Scientist: The target is a YolD-like protein from Streptobacillus: MDRAKQFMPYSPLKGFYELIHEKEIIPQERMELSEEKYDELNCKINNIKKGDVLKIKWYKEKGYIETLGKVSNIDLETGFIVIIKEKINIEDIVEIEV

The starting nanobody, numbered sequentially along its chain, is: QVQLVETGGGLVQPGGSLKLSCAASGSFSDIYSIGWYRQAPGKQRELVATMYGGYALISEDSVKGRFTISRDNAKNTVYLQMNSLKPEDTAVYYCNAKLKSNPGVNYWGQGTQVTVSS

Predicted starting complex, target first:
């Protein structure tokens, strides 16, 4: 496998390479959650407060990751929470461990 | 583009119930969030409840346990069930939607008046 992209110089085509790679990437398929799972998650998310320590499984870019930490911000109007330095959109969440 | 039409407002006595409906037409599948704001006389418009996908969020403790937001995807409609209504809930209630394809733009309905008075 060619390592050329690792050694490419800075060029006016950098944005072009990023665009091509994004089109070639096949993201992990998003989960379909049951109504029962949403009921559980809705109960948890409506009780989250700033300062709570939780672990959240959420979709980031290409697949699911888990983020563990203290909640530093909750913005219901734009639909995100912040844990440490991660801005997590609420619609991307699939699991909350309190 | 999405058009929002609210119905279900009216006059109700304290302790009563109302169910508001927001019918969405156009790009319903493109909706990122859809929910309810309210504006009481002399006050700023405030978020009451909203949905992000299957998540149903209630904005304030004062309405938690009394208000429930839900949706019917077959009818492209979002509901606000309001129970145990208080005079403080008197306001114009507005449906609001945000689309995935046009982030940062809010779409508003015309509003429906809810009046809680004896």
């Amino acid at each position: 496998m060619d390592r050329a992209k690792q050694f490419m110089p800075y060029s006016p085509l950098k944005g072009f390479y990023e665009l091509i790679h994004e089109k070639e990437i096949i993201p992990q398929e998003r989960m379909e959650l049951s109504e029962e799972k949403y009921d559980e998650l809705n109960c948890k998310i409506n009780n989250i407060k700033k300062g709570d320590v939780l672990k959240i499984k959420w979709y980031k870019e290409k697949g699911y990751i888990e983020t563990l930490g203290k909640v530093s911000n909750i913005d219901l109007e734009t639909g995100f929470i912040v844990i440490i330095k991660e801005k997590i959109n609420i619609e991307d969440i699939v699991e909350i461990e309190v | 583009q999405v058009q929002l039409v609210e119905t279900g407002g009216g006059l109700v006595q304290p302790g009563g119930s109302l169910k508001l409906s927001c019918a969405a037409s156009g790009s319903f599948s493109d909706i990122y969030s859809i929910g309810w704001y309210r504006q009481a006389p002399g006050k700023q418009r405030e978020l009451v409840a909203t949905m992000y996908g299957g998540y149903a969020l209630i904005s304030e403790d004062s309405v938690k346990g009394r208000f429930t937001i839900s949706r019917d995807n077959a009818k492209n409609t979002v509901y606000l069930q309001m129970n145990s209504l208080k005079p403080e809930d008197t306001a114009v209630y507005y449906c609001n939607a945000k689309l995935k394809s046009n982030p940062g733009v809010n779409y508003w309905g015309q509003g429906t008046q809810v009046t809680v008075s004896s």

Every structure and binding outcome discussed here is a computational prediction, not a measurement.

Scientist: What does L57H do in the binder's CDR2?

Colleague: It is predicted to weaken binding. Leucine lies against the target's I45, L76 and I90. Histidine keeps L76 and hydrogen-bonds to N46 but leaves the isoleucines, while the binder's Y52 loses backbone bonds to the target. A polar ring probably suits this greasy patch poorly.

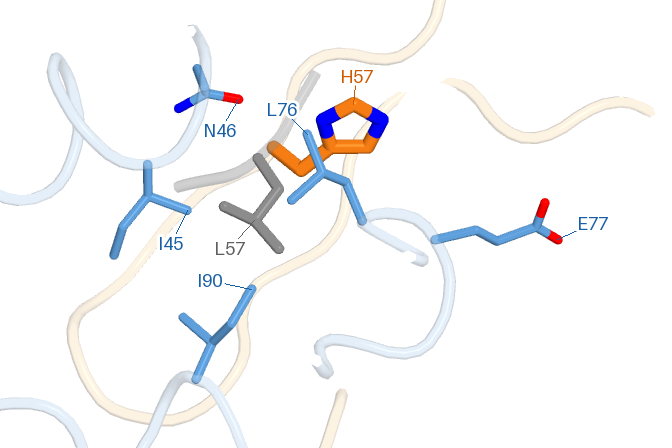
L57H beside target I45, N46, L76 and I90, with the old side chain gray, the new one orange and target residues blue. Each close-up shows one of several predicted models, with close polar atoms joined by dashes; the text counts only contacts that most of the models share.

Scientist: And Y55E, in the same loop?

Colleague: A large predicted loss, with no reliable binding arrangement. Tyrosine nestles among the target's Y38, L41, I45, I90, E91 and I93 and bonds to the I93 backbone. Burying a negative charge in that mostly hydrophobic pocket would likely be costly.

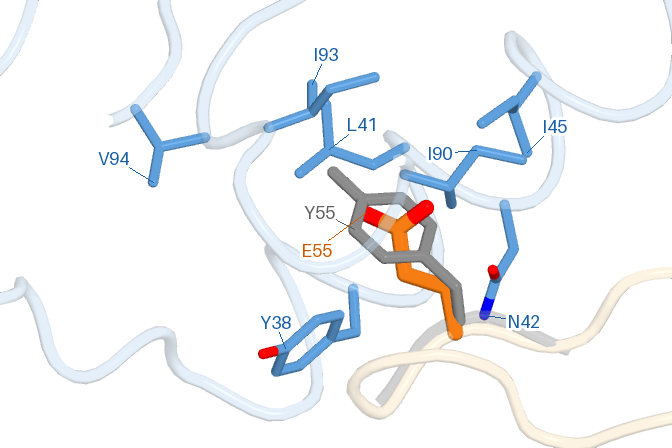
Y55E laid onto the earlier design's pose, near target Y38, L41, I45, I90 and I93.

Scientist: What about Y55I?

Colleague: That is predicted to strengthen binding. Isoleucine gives up the hydrogen bond and the E91 contact but still meets the target's Y38, L41, I45, I90 and I93, and the binder's Y52 now reaches target I90. A compact, nonpolar side chain seems to fit the pocket better. This becomes the working design.

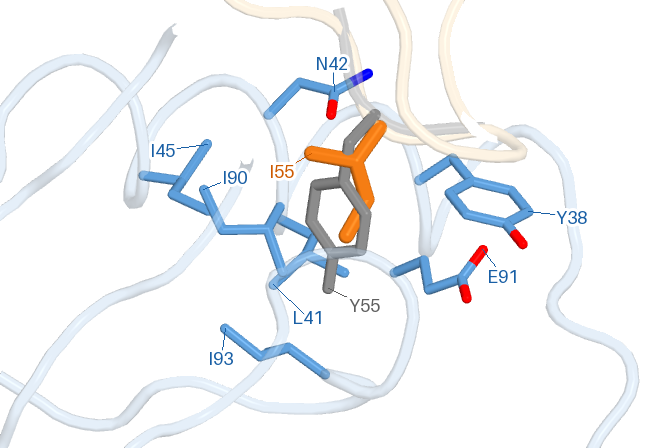
Y55I among target Y38, L41, I45, I90 and I93.

Scientist: Suppose we add F28L, Y52H, G54R and K100R together.

Colleague: Predicted binding falls sharply. The new arginines form salt bridges, R54 with target E35 and R100 with target E91, and position 28 stays out of contact. But H52 loses tyrosine's bonds to the target's E77 and G79 backbone and its contacts with T78, I90 and E91. The binder's K98 also releases E77. Those losses may outweigh the salt bridges, though no substitution is isolated.

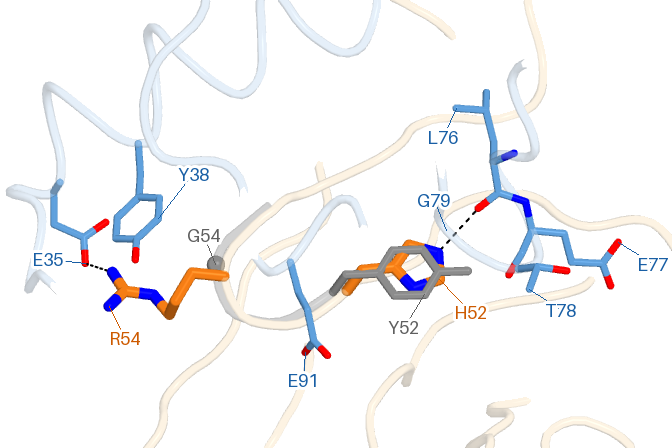
Y52H and G54R with target E35, Y38 and L76 through G79.

Scientist: How do Y32R, G54L, I55P and L57V fare?

Colleague: They are predicted to weaken binding greatly. In CDR1, R32 adds a bond to the target's G79 backbone and a salt bridge to E91, while L54 leans on target Y38. However, P55 keeps only Y38 from the pocket, and V57 leaves the target's I45, L76 and I90. The uncovered hydrophobic surface is a plausible cause.

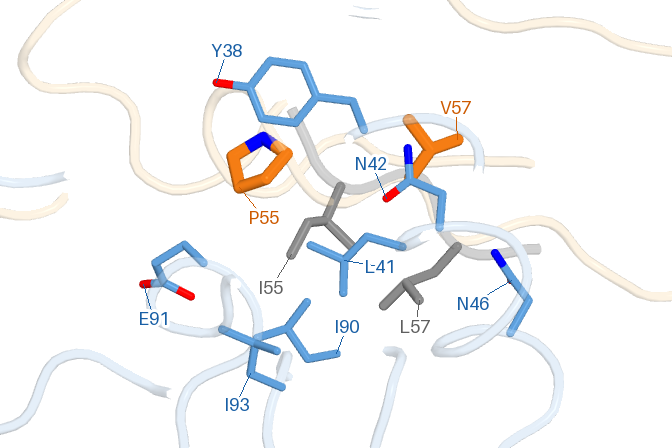
I55P and L57V near target Y38, L41, N42 and I90.

Scientist: What does G54R do alone?

Colleague: Predicted binding is essentially unchanged. Arginine pairs with target E35 and rests against Y38, but glycine's backbone bond to target N42 disappears. The trade appears even, and the working design keeps glycine.

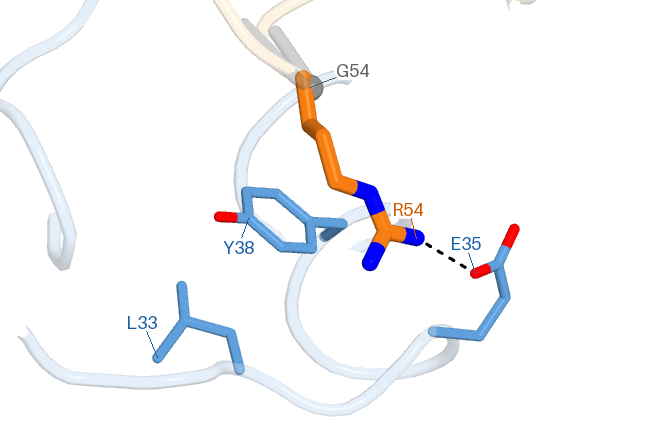
G54R beside target L33, E35 and Y38.

Scientist: Take A56Y, I58Q and K100Y.

Colleague: The predicted loss is large, and the binder finds no convincing placement. Previously, the backbone of A56 bonded to target N42 and N46, that of I58 bonded to N46, and K100 in CDR3 only grazed target E91. The substitutions may disturb how CDR2 lines up with that helix, but I can't assign blame.

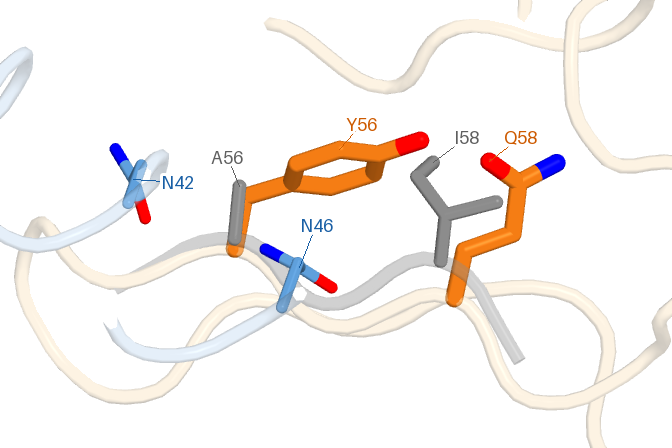
A56Y and I58Q near target N42 and N46.

Scientist: And Y32V, Y52V, I55E and K100R?

Colleague: This variant is predicted to weaken binding severely, leaving its position on the target uncertain. The valines remove rings that lay against the target's E91 and the T78 region. Glutamate again takes pocket position 55, where it was damaging alone, so it could be enough to explain the result.

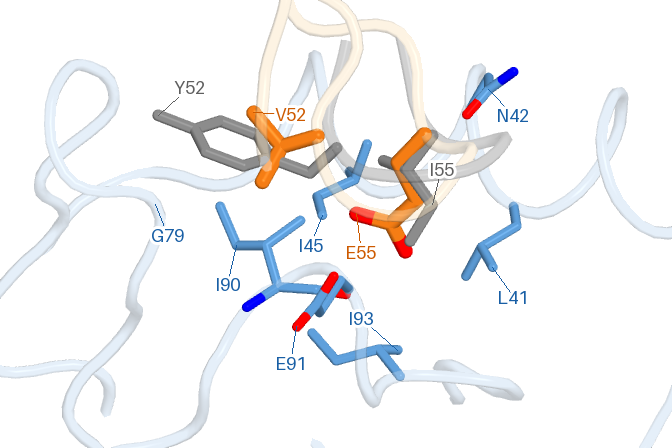
Y52V and I55E laid onto the earlier design's pose, near target L41, I45, G79 and I90.

Scientist: What happens with Y52I, L57K and K100S?

Colleague: A large predicted loss, without a trustworthy model of the complex. Isoleucine lacks the ring that covered target T78 and G79, and lysine brings charge to where leucine met target L76 and I90. Either could hurt, whereas K100 had little contact to lose.

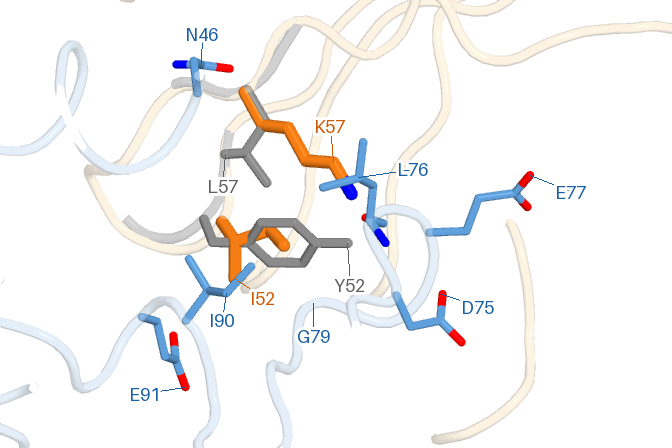
Y52I and L57K laid onto the earlier design's pose, near target L76, E77, G79 and I90.

Scientist: How about A56Y, I58Y and S59K?

Colleague: They are predicted to weaken binding substantially. Yet the backbone bonds to target N42 and N46 survive, Y56 adds contact with N42, and position 59 still just brushes target L76. The contacts don't explain it. A56Y has now appeared in two poor variants, though never alone.

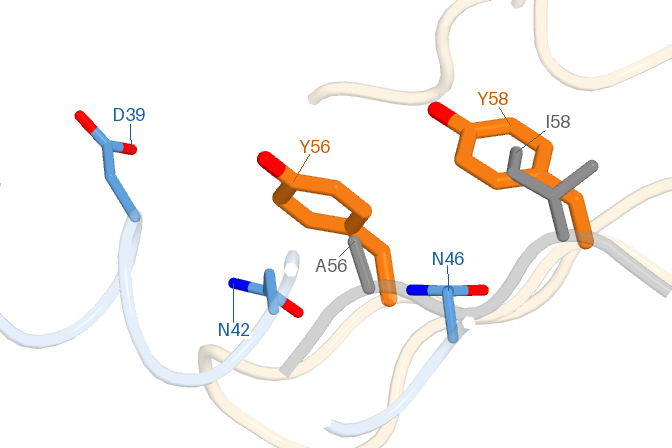
A56Y and I58Y beside target D39, N42 and N46.

Scientist: Consider S29D, Y52F, G54R and I58L.

Colleague: There is no appreciable predicted change, so none is carried forward. F52 lacks the hydroxyl and makes none of tyrosine's hydrogen bonds, but still covers target T78 and G79, suggesting that the ring matters more. R54 swaps the bond to target N42 for contact with Y38, L58 keeps the backbone bond to N46, and D29 makes no lasting contact.

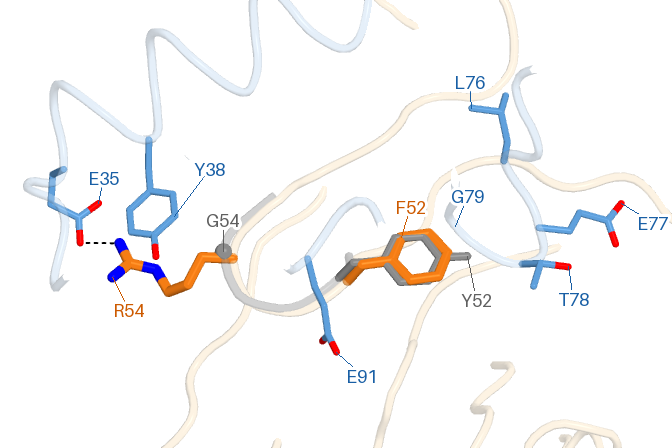
Y52F and G54R with target Y38, L76, T78, G79 and E91.

Scientist: What of Y32T, L57F, I58T and S59D?

Colleague: A steep predicted loss, with no dependable binding mode. Threonine removes the ring that met target E91, phenylalanine puts a rigid ring in leucine's patch, and aspartate adds charge near target L76. Any of these, or the more polar position 58, might contribute.

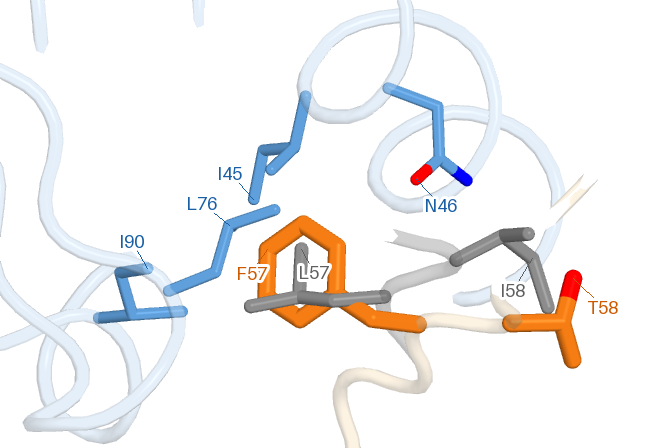
L57F and I58T near target I45, N46, L76 and I90.

Scientist: And I58Q by itself?

Colleague: It is predicted to weaken binding. Its backbone still bonds to target N46, but the binder's G54 loses its bond to target N42, and I55 loses touch with target L41. Perhaps an aliphatic side chain at 58 helps keep the loop seated.

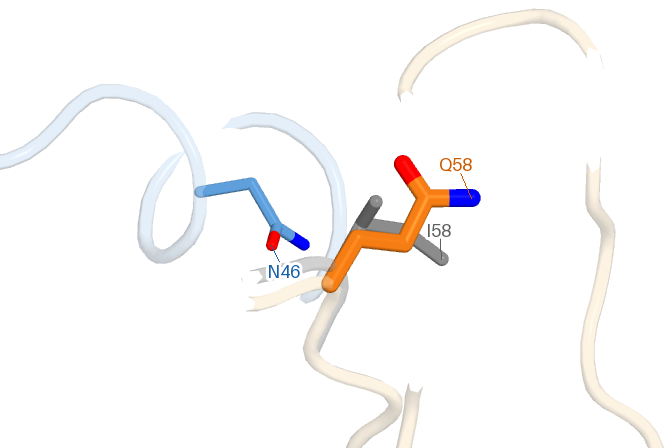
I58Q beside target N46.

Scientist: What do S29D, Y52H and G54R give?

Colleague: A large predicted loss. D29 stays out of contact and R54 lies against target Y38. H52 retains target L76, T78 and G79 but loses I90, E91 and the bonds to E77 and G79, and the binder's K98 again lets go of E77. S29D and G54R were tolerated alongside Y52F and I58L, so histidine is the likeliest cause, perhaps being too small and polar.

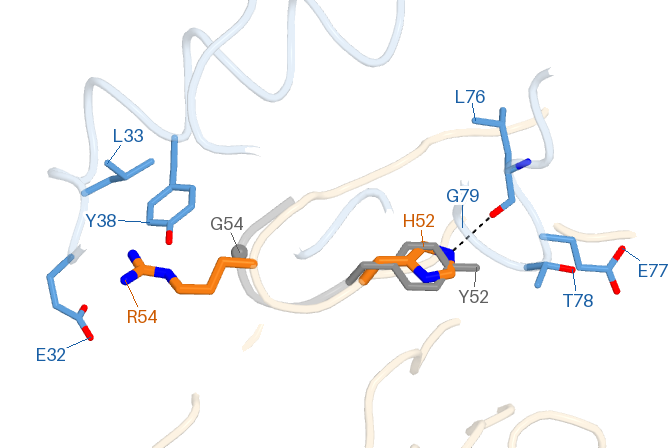
Y52H and G54R with target Y38 and L76 through G79.

Scientist: How does the combination of I31Y, Y32R, Y52F and I58L do?

Colleague: It brings a predicted gain and becomes the working design. Y32 bonded to the target's T78 backbone and touched E91. R32 keeps that bond, adds others to G79 and N89, and forms a salt bridge with E91. F52 still covers target T78 and G79, L58 adds side-chain contact with N46, and Y31 makes no steady contact. Arginine's long, positive side chain looks well matched to this polar spot, but the credit belongs to the set.

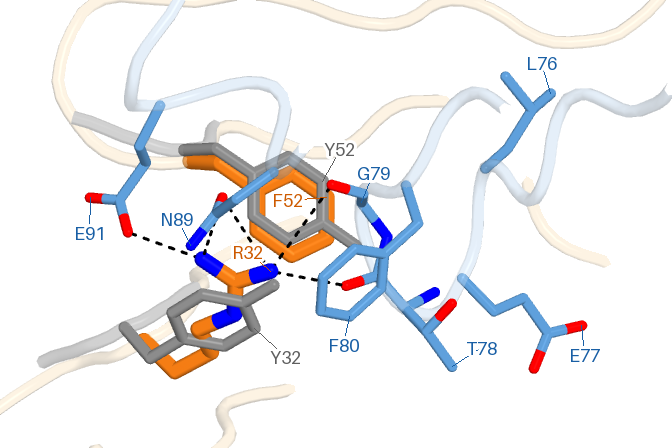
Y52F and Y32R with target T78, G79, N89 and E91.

Scientist: From there, what about G54R, K100R and G104S?

Colleague: Together they are predicted to strengthen binding, and all are carried forward. R100 forms a salt bridge with target E91, where lysine had no stable contact. R54 rests on target Y38, this time keeping the backbone bond to N42. Position 104 stays clear of the target, and the binder's L57 loses target I45. The arginines plausibly help, although neither is isolated here and both also appeared in poor variants.

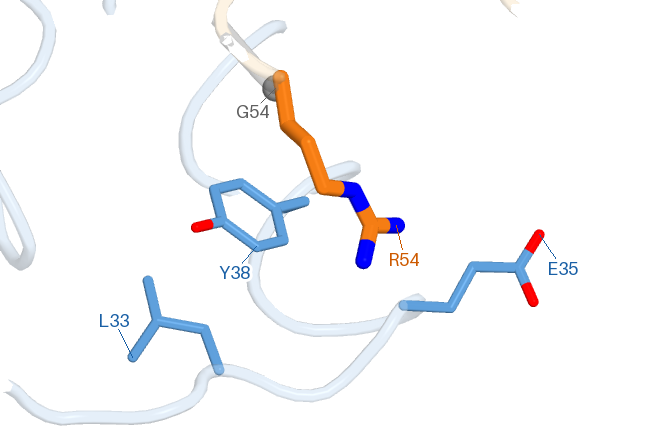
G54R near target L33, E35 and Y38.

Scientist: And G53R, I55V and L57S?

Colleague: Predicted binding drops heavily. G53's backbone bond to target E91 is lost, and R53 sits near the target's R30, a like charge. V55 no longer reaches target Y38, L41 or I45, while S57 bonds to the L76 backbone but leaves I90. The binder's R54 and K98 lose hydrogen bonds too. Repulsion and an underfilled pocket probably both contribute.

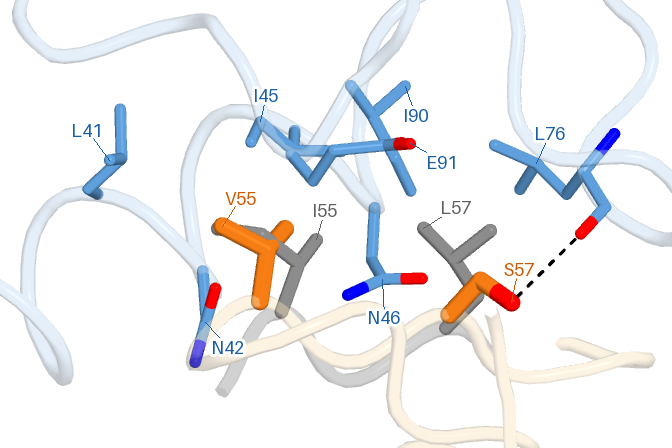
I55V and L57S near target L41, I45, L76 and I90.

Scientist: What about G53D, R54T and L58G?

Colleague: A large predicted loss, with no credible docked arrangement. Aspartate puts negative charge where glycine bonded to target E91, threonine removes the long side chain that met target Y38, and glycine at 58 may loosen the loop beside target N46. Their effects can't be separated.

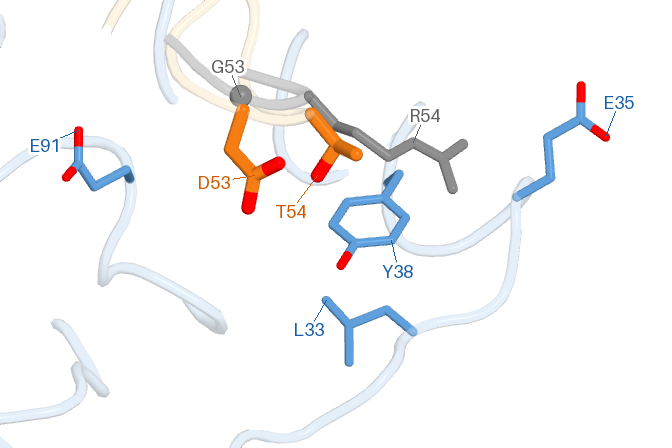
R54T and G53D near target E35, Y38 and E91.

Scientist: And L57W?

Colleague: It is predicted to weaken binding. Tryptophan keeps the target's L76 and I90 and adds I45, I74 and I81, but the binder's framework Y37 loses its hydrogen bond to target E77. The bulky ring may shift the binder, so touching more hydrophobic residues needn't mean a better fit.

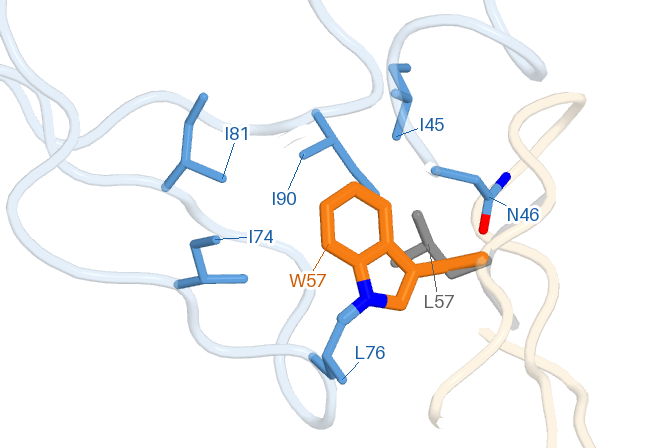
L57W among target I45, I74, L76, I81 and I90.

Scientist: Which design comes out best overall?

Colleague: The one carrying I31Y, Y32R, Y52F, G54R, Y55I, I58L, K100R and G104S. It shows a large predicted gain over the start, with a confidently modelled interface.

Its sequence is: QVQLVETGGGLVQPGGSLKLSCAASGSFSDYRSIGWYRQAPGKQRELVATMFGRIALLSEDSVKGRFTISRDNAKNTVYLQMNSLKPEDTAVYYCNAKLRSNPSVNYWGQGTQVTVSS

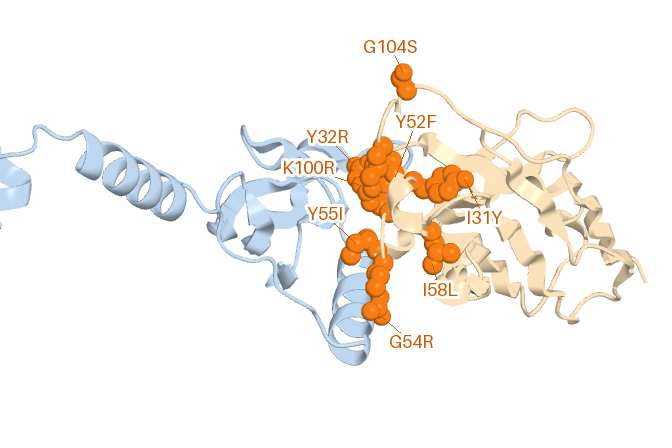
The whole final complex, with the target pale blue, the binder pale orange and side chains that differ from the start as orange spheres.

Scientist: So what does this target want from a binder?

Colleague: The predictions favor a snug hydrophobic fit from CDR2: isoleucine at 55 against the target's Y38, L41, I45 and I90, leucine at 57 against L76 and I90, and phenylalanine or tyrosine at 52 over T78 and G79. The loop's backbone should bond to target N42 and N46, with leucine or isoleucine at 58. Glycine at 53 and alanine at 56 seem safest, though they were only changed in combinations.

Around that core, the favored design has arginines at 32 and 100 pairing with target E91, arginine at 54 against Y38, and Y37 and K98 holding target E77. The predictions argue against glutamate at 55, histidine or tryptophan at 57 and glutamine at 58, and less directly against histidine at 52, charge at 53 and shrinking 55 or 57. Added salt bridges don't appear to make up for a disrupted hydrophobic core.